The binding site on this cyclin-dependent kinases regulatory subunit, from Sarcopterygii, poses a problem of mixed chemistry. Aromatic and nonpolar side chains on its strands sit beside loops rich in acidic residues, so an antibody must cover greasy surface without stranding charged groups away from water.

Target sequence: MAHKQIYYSDKYCDENYEYRHVMLPRELSKQVPKTHLMTEEEWRRLGVQQSLGWVHYMIHEPEPHILLFRRPLPKGQQK

Starting antibody Fv: VH: QVQLVQSGAEVKKPGASVKVSCKAFGYTFTDYLMHWVRQAPGQGLEWVGWIFPRINVTNYAQKFQGRVTMTRDTSISTAYMELSRLRSDDTAVYYCARYGLRSKALDIWGQGTMVTVSS VL: DIQMTQSPSSVSASVGDRVTIACRASESVQWFLNWYQQRPGKAPQLLIYAADSLQSGVPSRFSGSGSGTDFTLTINSLQPEDFATYYCQQGKTLRLTFGGGTKLEIK

Modelled complex:
Amino acid sequence: MAHKQIYYSDKYCDENYEYRHVMLPRELSKQVPKTHLMTEEEWRRLGVQQSLGWVHYMIHEPEPHILLFRRPLPKGQQK
Amino acid sequence: QVQLVQSGAEVKKPGASVKVSCKAFGYTFTDYLMHWVRQAPGQGLEWVGWIFPRINVTNYAQKFQGRVTMTRDTSISTAYMELSRLRSDDTAVYYCARYGLRSKALDIWGQGTMVTVSS
Amino acid sequence: DIQMTQSPSSVSASVGDRVTIACRASESVQWFLNWYQQRPGKAPQLLIYAADSLQSGVPSRFSGSGSGTDFTLTINSLQPEDFATYYCQQGKTLRLTFGGGTKLEIK
């Protein structure tokens, strides 16, 4: 049976950060910690593939397998 | 019961501003994006923008950039949309709608707020 | 932005008929395509998300199919309450776009 791939949202920004959210397939959702924010090693181990600097900054309580990421905007884009 | 309750109808003159409110009930307001969608009489649905209340991040359709401001007050679970420099073609029903990150769909809609702009 | 084209713009049908509504995206939206029903004077309501998933409380006579750029909403055994306007909407990006709508009228 085919399963859905990892979904990566568009990026969105405030003055200091860019953000994105990443949705894991149902099969991987039980491997997501519900009590701590994942390190880079932890979320890469789940198969999330993205460039450097992304931080899992918040647990999305209704659906913890939806991972909320942010990273600082590059210099010159910050306010 | 999960629902969104919007402020009442508004009648405005060209050049004025309008601020529509949308109060959330029955769910954690800060966990979901809130979109705003409008519908001119007899016309289709047009996306205006969204706000993520937890982090106060917004994104607006290009057509409304510079005229729309979306805000929220998390203490009363309420989102706001303010549209300035109104013109007659802004006459529409304005809806707030909750966006589910999982479904990527607008799963709960407010009842709509009619905004009439007449010269 | 991703453009959504919906056809037909209107359709006349009788109770009991099978109706099919098409939606095409200007580029692939994978399976992130939603359908809404709007009865006259009411707010839209979500029918189908992720191309083929029925929203809670939606009758099984509604079904969705498609992926990529081409999608279909099908209503089997049309009921009187199904006379409404139907909209597709892509959810691949957070900058949402809607189809122009399909008005389903009683014959």
């Amino acid at each position: 049976m085919a399963h859905k791939q990892i979904y990566y949202s568009d990026k969105y920004c405030d003055e200091n950060y860019e953000y994105r959210h990443v949705m894991l397939p149902r099969e991987l959702s039980k491997q997501v910690p519900k009590t701590h924010l994942m390190t880079e090693e932890e979320w890469r181990r789940l198969g999330v593939q993205q460039s450097l600097g992304w931080v899992h900054y918040m647990i999305h309580e209704p659906e913890p397998h939806i991972l909320l990421f942010r990273r600082p905007l590059p210099k010159g884009q910050q306010k | 019961q999960v629902q969104l309750v919007q402020s009442g109808a508004e009648v405005k003159k060209p050049g004025a501003s309008v601020k529509v409110s949308c109060k959330a009930f029955g769910y954690t307001f800060t966990d979901y994006l809130m979109h705003w969608v409008r519908q001119a009489p007899g016309q289709g649905l047009e996306w205006v923008g969204w706000i993520f209340p937890r982090i106060n991040v917004t994104n607006y359709a290009q057509k409304f950039q510079g005229r729309v401001t979306m805000t929220r007050d998390t203490s009363i679970s309420t989102a706001y949309m303010e549209l300035s420099r109104l013109r007659s073609d802004d006459t529409a029903v304005y809806y707030c709608a909750r966006y589910g990150l999982r479904s990527k769909a607008l799963d709960i809609w407010g009842q709509g707020t009619m905004v009439t702009v007449s010269s | 932005d991703i453009q959504m084209t919906q056809s037909p713009s209107s359709v006349s049908a009788s109770v009991g008929d099978r109706v099919t509504i098409a939606c095409r995206a200007s580029e692939s939206v994978q399976w992130f395509l939603n359908w809404y029903q709007q009865r006259p004077g009411k707010a839209p309501q979500l029918l189908i998300y992720a191309a083929d998933s029925l929203q809670s409380g939606v009758p099984s006579r509604f079904s969705g199919s498609g992926s990529g750029t081409d999608f279909t909403l099908t209503i089997n055994s049309l009921q009187p309450e199904d006379f409404a306007t139907y909209y597709c909407q892509q959810g691949k990006t957070l900058r949402l776009t809607f189809g122009g709508g399909t008005k389903l009228e009683i014959k």

Numbering is sequential along each chain, with no antibody scheme applied. The structures here are models, and every effect on binding is a prediction drawn from them. Each mutant is built on and compared with the reference, meaning the best design so far.

## Heavy-chain R102S

Heavy-chain R102S is computed to be favorable and becomes the reference. In CDR-H3, arginine lies against target M23 and E63. Serine gives up M23 but hydrogen-bonds to E63 through both backbone and side chain, suggesting that close polar fit matters more here than an opposite charge.

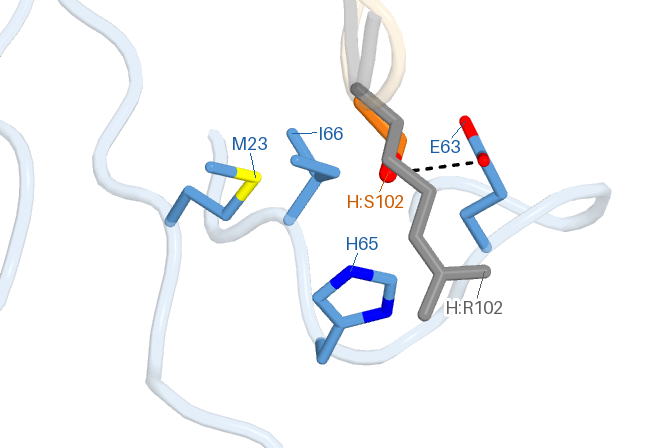
Heavy-chain R102S with target M23, E63, H65 and I66, showing the old side chain in gray, the new one in orange and target residues in blue. Throughout, dashed lines are the polar contacts of just the one model drawn; the text goes by what most predictions agree on, which may be fewer bonds.

## Light-chain R95K

Light-chain R95K leaves predicted affinity about the same, and the reference stands. Neither side chain at this CDR-L3 position makes lasting contact with the target, and the positive charge is preserved.

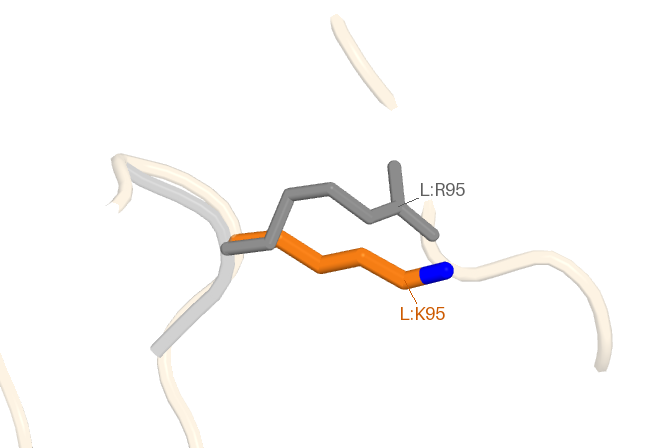
Light-chain R95K, with no target residue near enough to draw.

## Heavy-chain L101I

With heavy-chain L101I, predicted affinity is lower, so leucine stays. Both isomers touch target H21, H60 and I66, but neighboring heavy-chain S102 loses its backbone hydrogen bond and packing with target E63. Isoleucine branches closer to the backbone, which may shift CDR-H3.

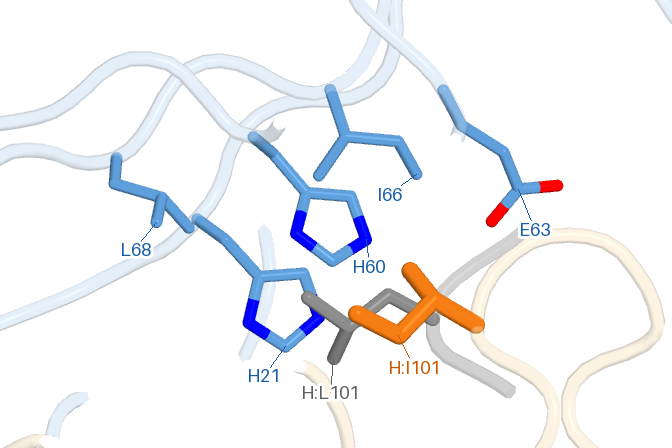
Heavy-chain L101I with target H21, H60, E63, I66 and L68.

## Light-chain W31F

The predicted effect of light-chain W31F is neutral, and it is not kept. Tryptophan in CDR-L1 rests on target Q5, whereas phenylalanine meets target A2, apparently an even trade near the target's N-terminus.

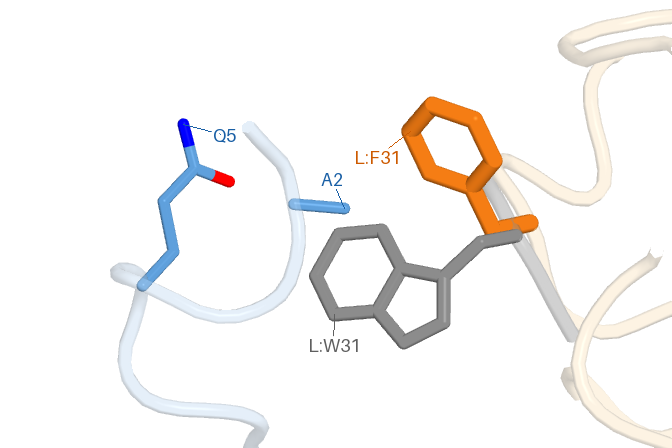
Light-chain W31F beside target A2 and Q5.

## Heavy-chain Y32R + R54Q

The heavy-chain Y32R + R54Q mutant is expected to be a weaker binder and is dropped. In CDR-H1, arginine loses the tyrosine's contact with target P62, while in CDR-H2, glutamine still reaches target M58. Heavy-chain S102 also loses its backbone hydrogen bond to target E63. Aromatic rings sit well against proline, so that loss is a plausible cost, but neither mutation is tested alone.

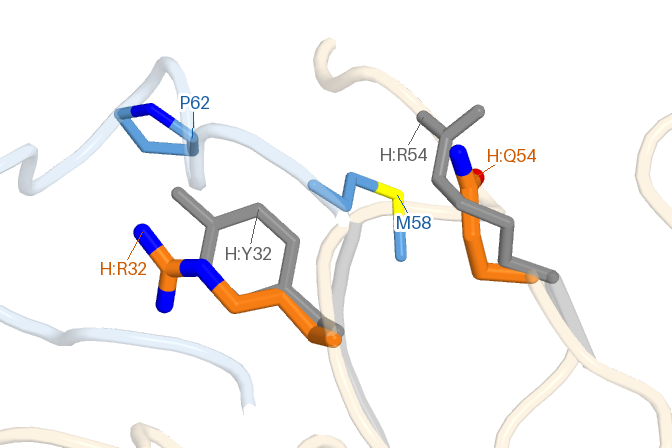
Heavy-chain Y32R + R54Q with target M58 and P62.

## Light-chain T93I

Predicted affinity hardly moves with light-chain T93I, so threonine remains. Both residues only graze target D10, giving the extra nonpolar bulk little to work with.

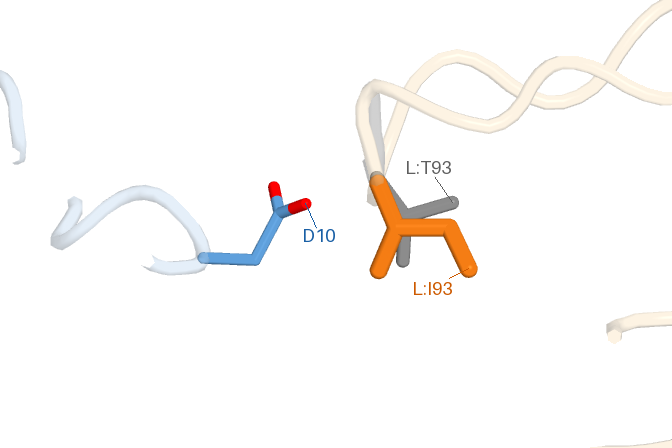
Light-chain T93I near target D10.

## Light-chain T93H + L94N

Light-chain T93H + L94N is computed to be unfavorable and is set aside. Both new residues press against target D10, histidine with a hydrogen bond and asparagine with a backbone hydrogen bond. However, leucine's contacts with target Y12 and H21 disappear. The new polar interactions, which compete with water, may not repay the lost cover over those rings.

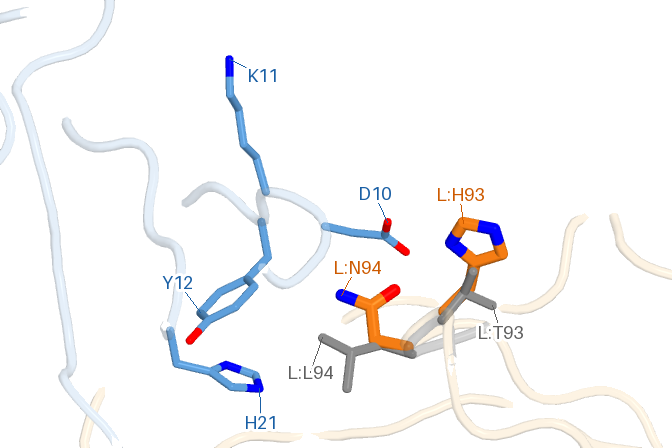
Light-chain T93H + L94N with target D10, K11, Y12 and H21.

## Heavy-chain V57I + L101F

Heavy-chain V57I + L101F is expected to bind about as well as the reference, which stays. Isoleucine in CDR-H2 keeps target Y12, D14 and Y19 but loses C13. Phenylalanine, like leucine, meets target H21, H60 and I66. The larger residues seem tolerated together, although opposing effects could be canceling.

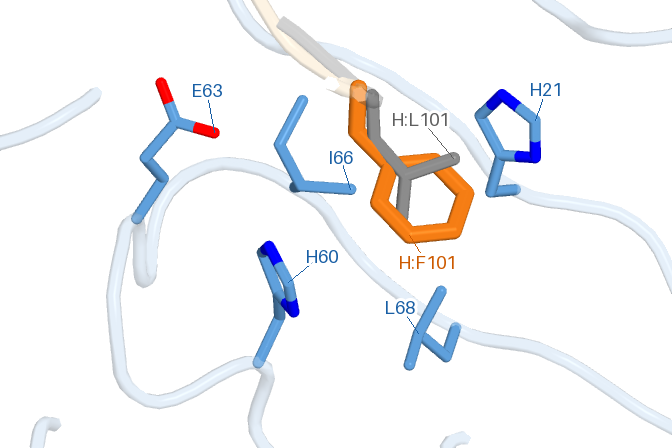
Heavy-chain L101F with target H21, H60, E63, I66 and L68.

## Heavy-chain L101P

The predicted effect of heavy-chain L101P is strongly negative, and it is discarded. Leucine nestles against target H21, H60 and I66, but the proline mutant cannot be placed reliably on the target, so its contacts are unknown. Proline restricts the backbone and lacks an amide hydrogen, either of which could disrupt CDR-H3.

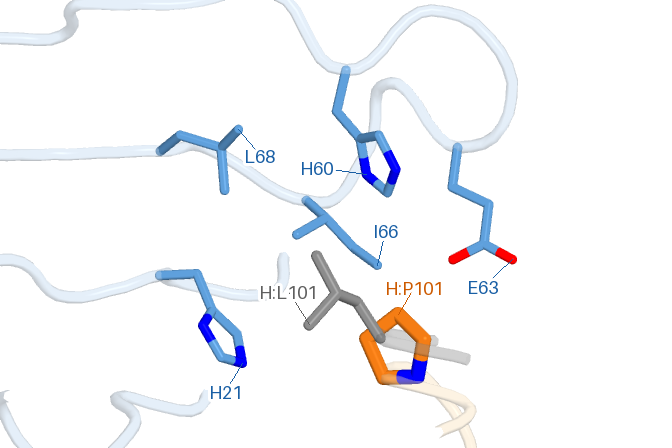
Heavy-chain L101P with target H21, H60, E63, I66 and L68.

## Heavy-chain V57L

Predicted affinity is lower for heavy-chain V57L, so valine is retained. Leucine keeps target Y12, D14 and Y19 and loses C13. Isoleucine does the same in the neutral double mutant, so contacts alone do not explain the drop. This position may prefer the beta-branched shape of valine and isoleucine.

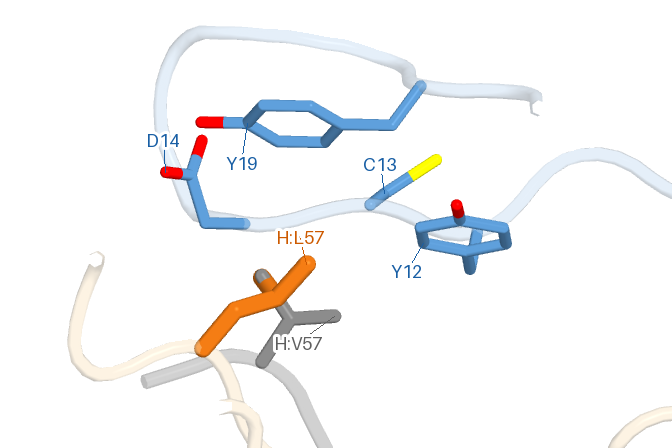
Heavy-chain V57L with target Y12, C13, D14 and Y19.

## Light-chain T93K

Light-chain T93K is computed to be neutral and is not carried forward. Lysine makes fuller contact with target D10 than threonine does, but the opposite charge brings no evident benefit, perhaps because water screens it.

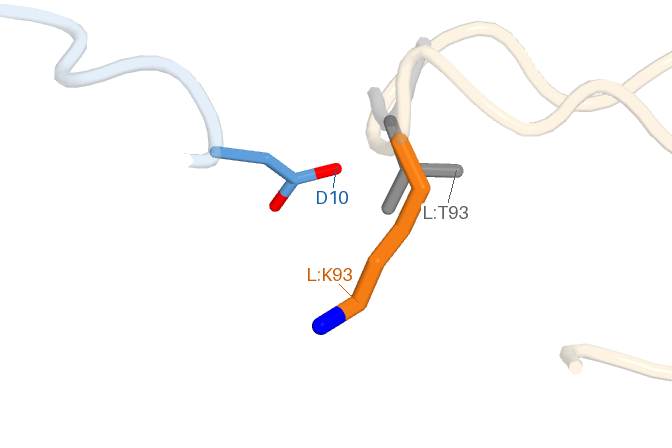
Light-chain T93K beside target D10.

## Light-chain K92W

With light-chain K92W, predicted affinity is essentially unchanged, and the reference holds. This CDR-L3 position keeps its backbone hydrogen bond to target Y7, and tryptophan adds packing against the same residue. An added contact need not bring a net gain.

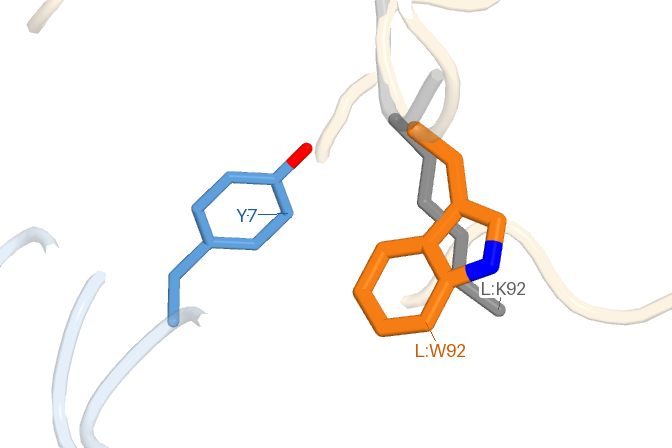
Light-chain K92W beside target Y7.

## Heavy-chain S102R + light-chain F32L

Heavy-chain S102R + light-chain F32L has a negative predicted effect and is not kept. Arginine regains target M23, but forfeits serine's hydrogen bonds to target E63 and brings its positive charge near target R26. Leucine, like phenylalanine, touches target Y7. The earlier R102S result points to arginine as a likely cause, though leucine may contribute.

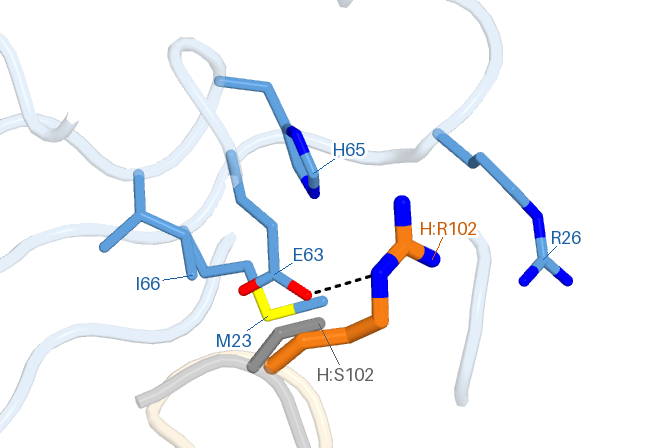
Heavy-chain S102R with target M23, R26, E63, H65 and I66.

## Light-chain W31T + F32Y

The light-chain W31T + F32Y mutant is expected to be a stronger binder and becomes the reference. Threonine gives up tryptophan's contact with target Q5 and finds no stable replacement, while tyrosine keeps a ring against target Y7. These contacts do not account for the gain, and neither mutation can be credited alone.

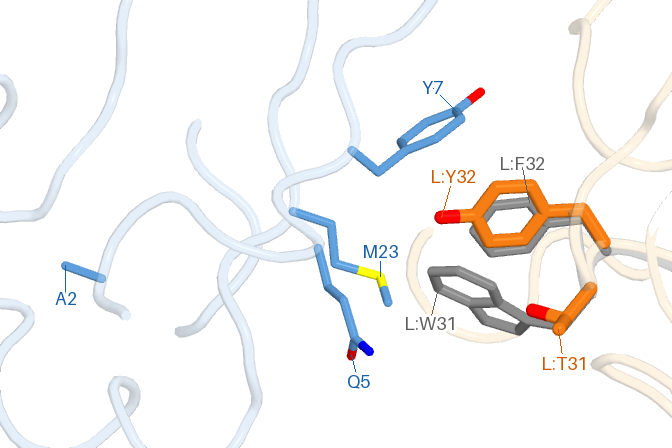
Light-chain W31T + F32Y with target A2, Q5, Y7 and M23.

## Heavy-chain Y99S

Predicted affinity is higher with heavy-chain Y99S, which joins the reference. Neither residue at this CDR-H3 position engages the target consistently, but contacts shift elsewhere. Heavy-chain F52 gains target L68, light-chain Y32 gains target M23, and light-chain L94 gains target D10. Meanwhile, heavy-chain S102 loses packing with target E63 and a hydrogen bond to target H65, and heavy-chain K104 leaves target Y7. Removing a bulky ring may let the loops settle differently.

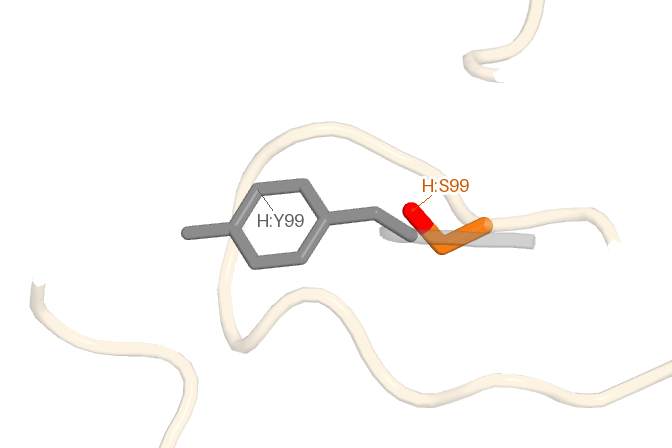
Heavy-chain Y99S, with no target residue near enough to draw.

## Light-chain Y32F + K92F

The predicted effect of light-chain Y32F + K92F is positive, and both mutations are kept. Position 32 sheds its hydroxyl and still touches target Y7 and M23. Position 92 retains the backbone hydrogen bond and packing that lysine now has with target Y7. Phenylalanine may suit that ring better than a flexible, charged lysine, but the two mutations are not separated, and tryptophan at 92 is neutral in an earlier background.

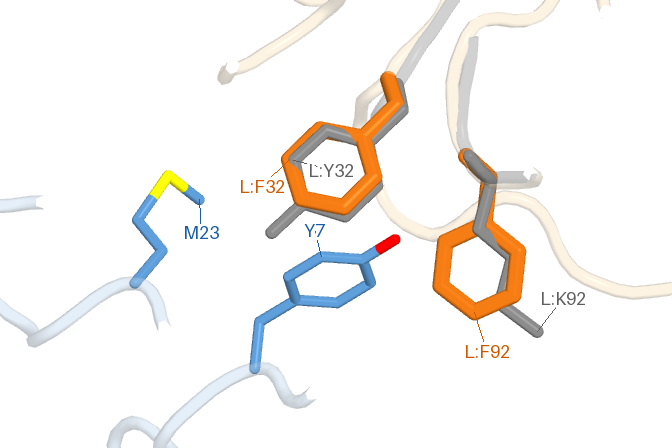
Light-chain Y32F + K92F with target Y7 and M23.

## Heavy-chain W50F + light-chain F32M

Heavy-chain W50F + light-chain F32M makes little difference to predicted affinity and is not adopted. The smaller ring in CDR-H2 loses target Y12, methionine keeps target Y7 but not M23, and heavy-chain S102 loses a hydrogen bond to target E63. Why these losses cost so little is unclear from the contacts.

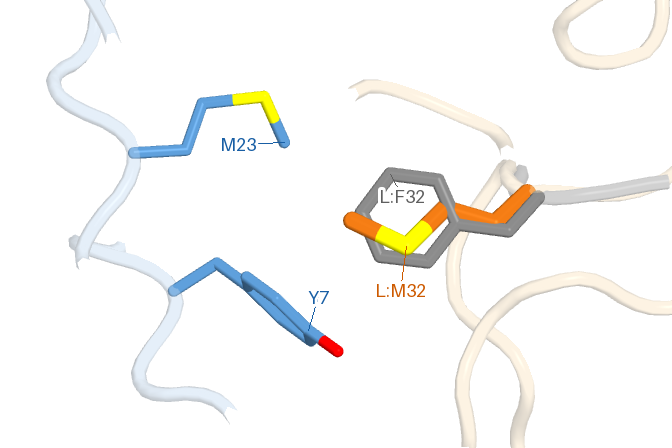
Light-chain F32M with target Y7 and M23.

## What the site asks of a binder

The best design carries heavy-chain Y99S + R102S and light-chain W31T + K92F. Its predicted affinity is far higher than that of the starting design, and its interface is modeled with confidence.

Final sequence: VH: QVQLVQSGAEVKKPGASVKVSCKAFGYTFTDYLMHWVRQAPGQGLEWVGWIFPRINVTNYAQKFQGRVTMTRDTSISTAYMELSRLRSDDTAVYYCARSGLSSKALDIWGQGTMVTVSS VL: DIQMTQSPSSVSASVGDRVTIACRASESVQTFLNWYQQRPGKAPQLLIYAADSLQSGVPSRFSGSGSGTDFTLTINSLQPEDFATYYCQQGFTLRLTFGGGTKLEIK

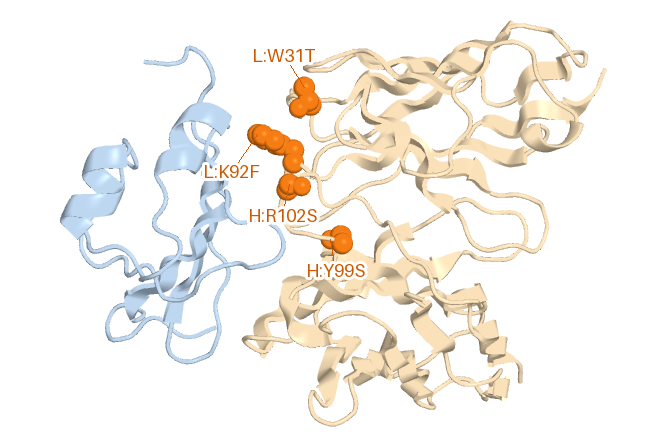
The whole final complex, with the target in pale blue, the binder in pale orange and side chains that differ from the start as orange spheres.

The predictions favor a nonpolar residue next to a small polar one in CDR-H3. Heavy-chain L101 covers target H21, H60 and I66, while its backbone and heavy-chain S102 hydrogen-bond to target E63. Phenylalanine appears tolerated at heavy-chain 101, at least alongside V57I, and serine is preferred to tyrosine at heavy-chain 99.

Around that center, the models favor nonpolar cover for the target's rings: heavy-chain V57 on target Y12 and Y19, heavy-chain Y32 on target P62, light-chain L94 on target Y12, and light-chain F32 and F92 on target Y7. Apart from V57, these preferences rest on paired mutations. Light-chain 31 needs no large ring, and the single mutations at light-chain 93 and 95 change little.

The predictions argue against isoleucine and especially proline at heavy-chain 101, arginine at heavy-chain 102 and leucine at heavy-chain 57. They also discourage trading nonpolar contact with target Y12 and H21 for hydrogen bonds to target D10.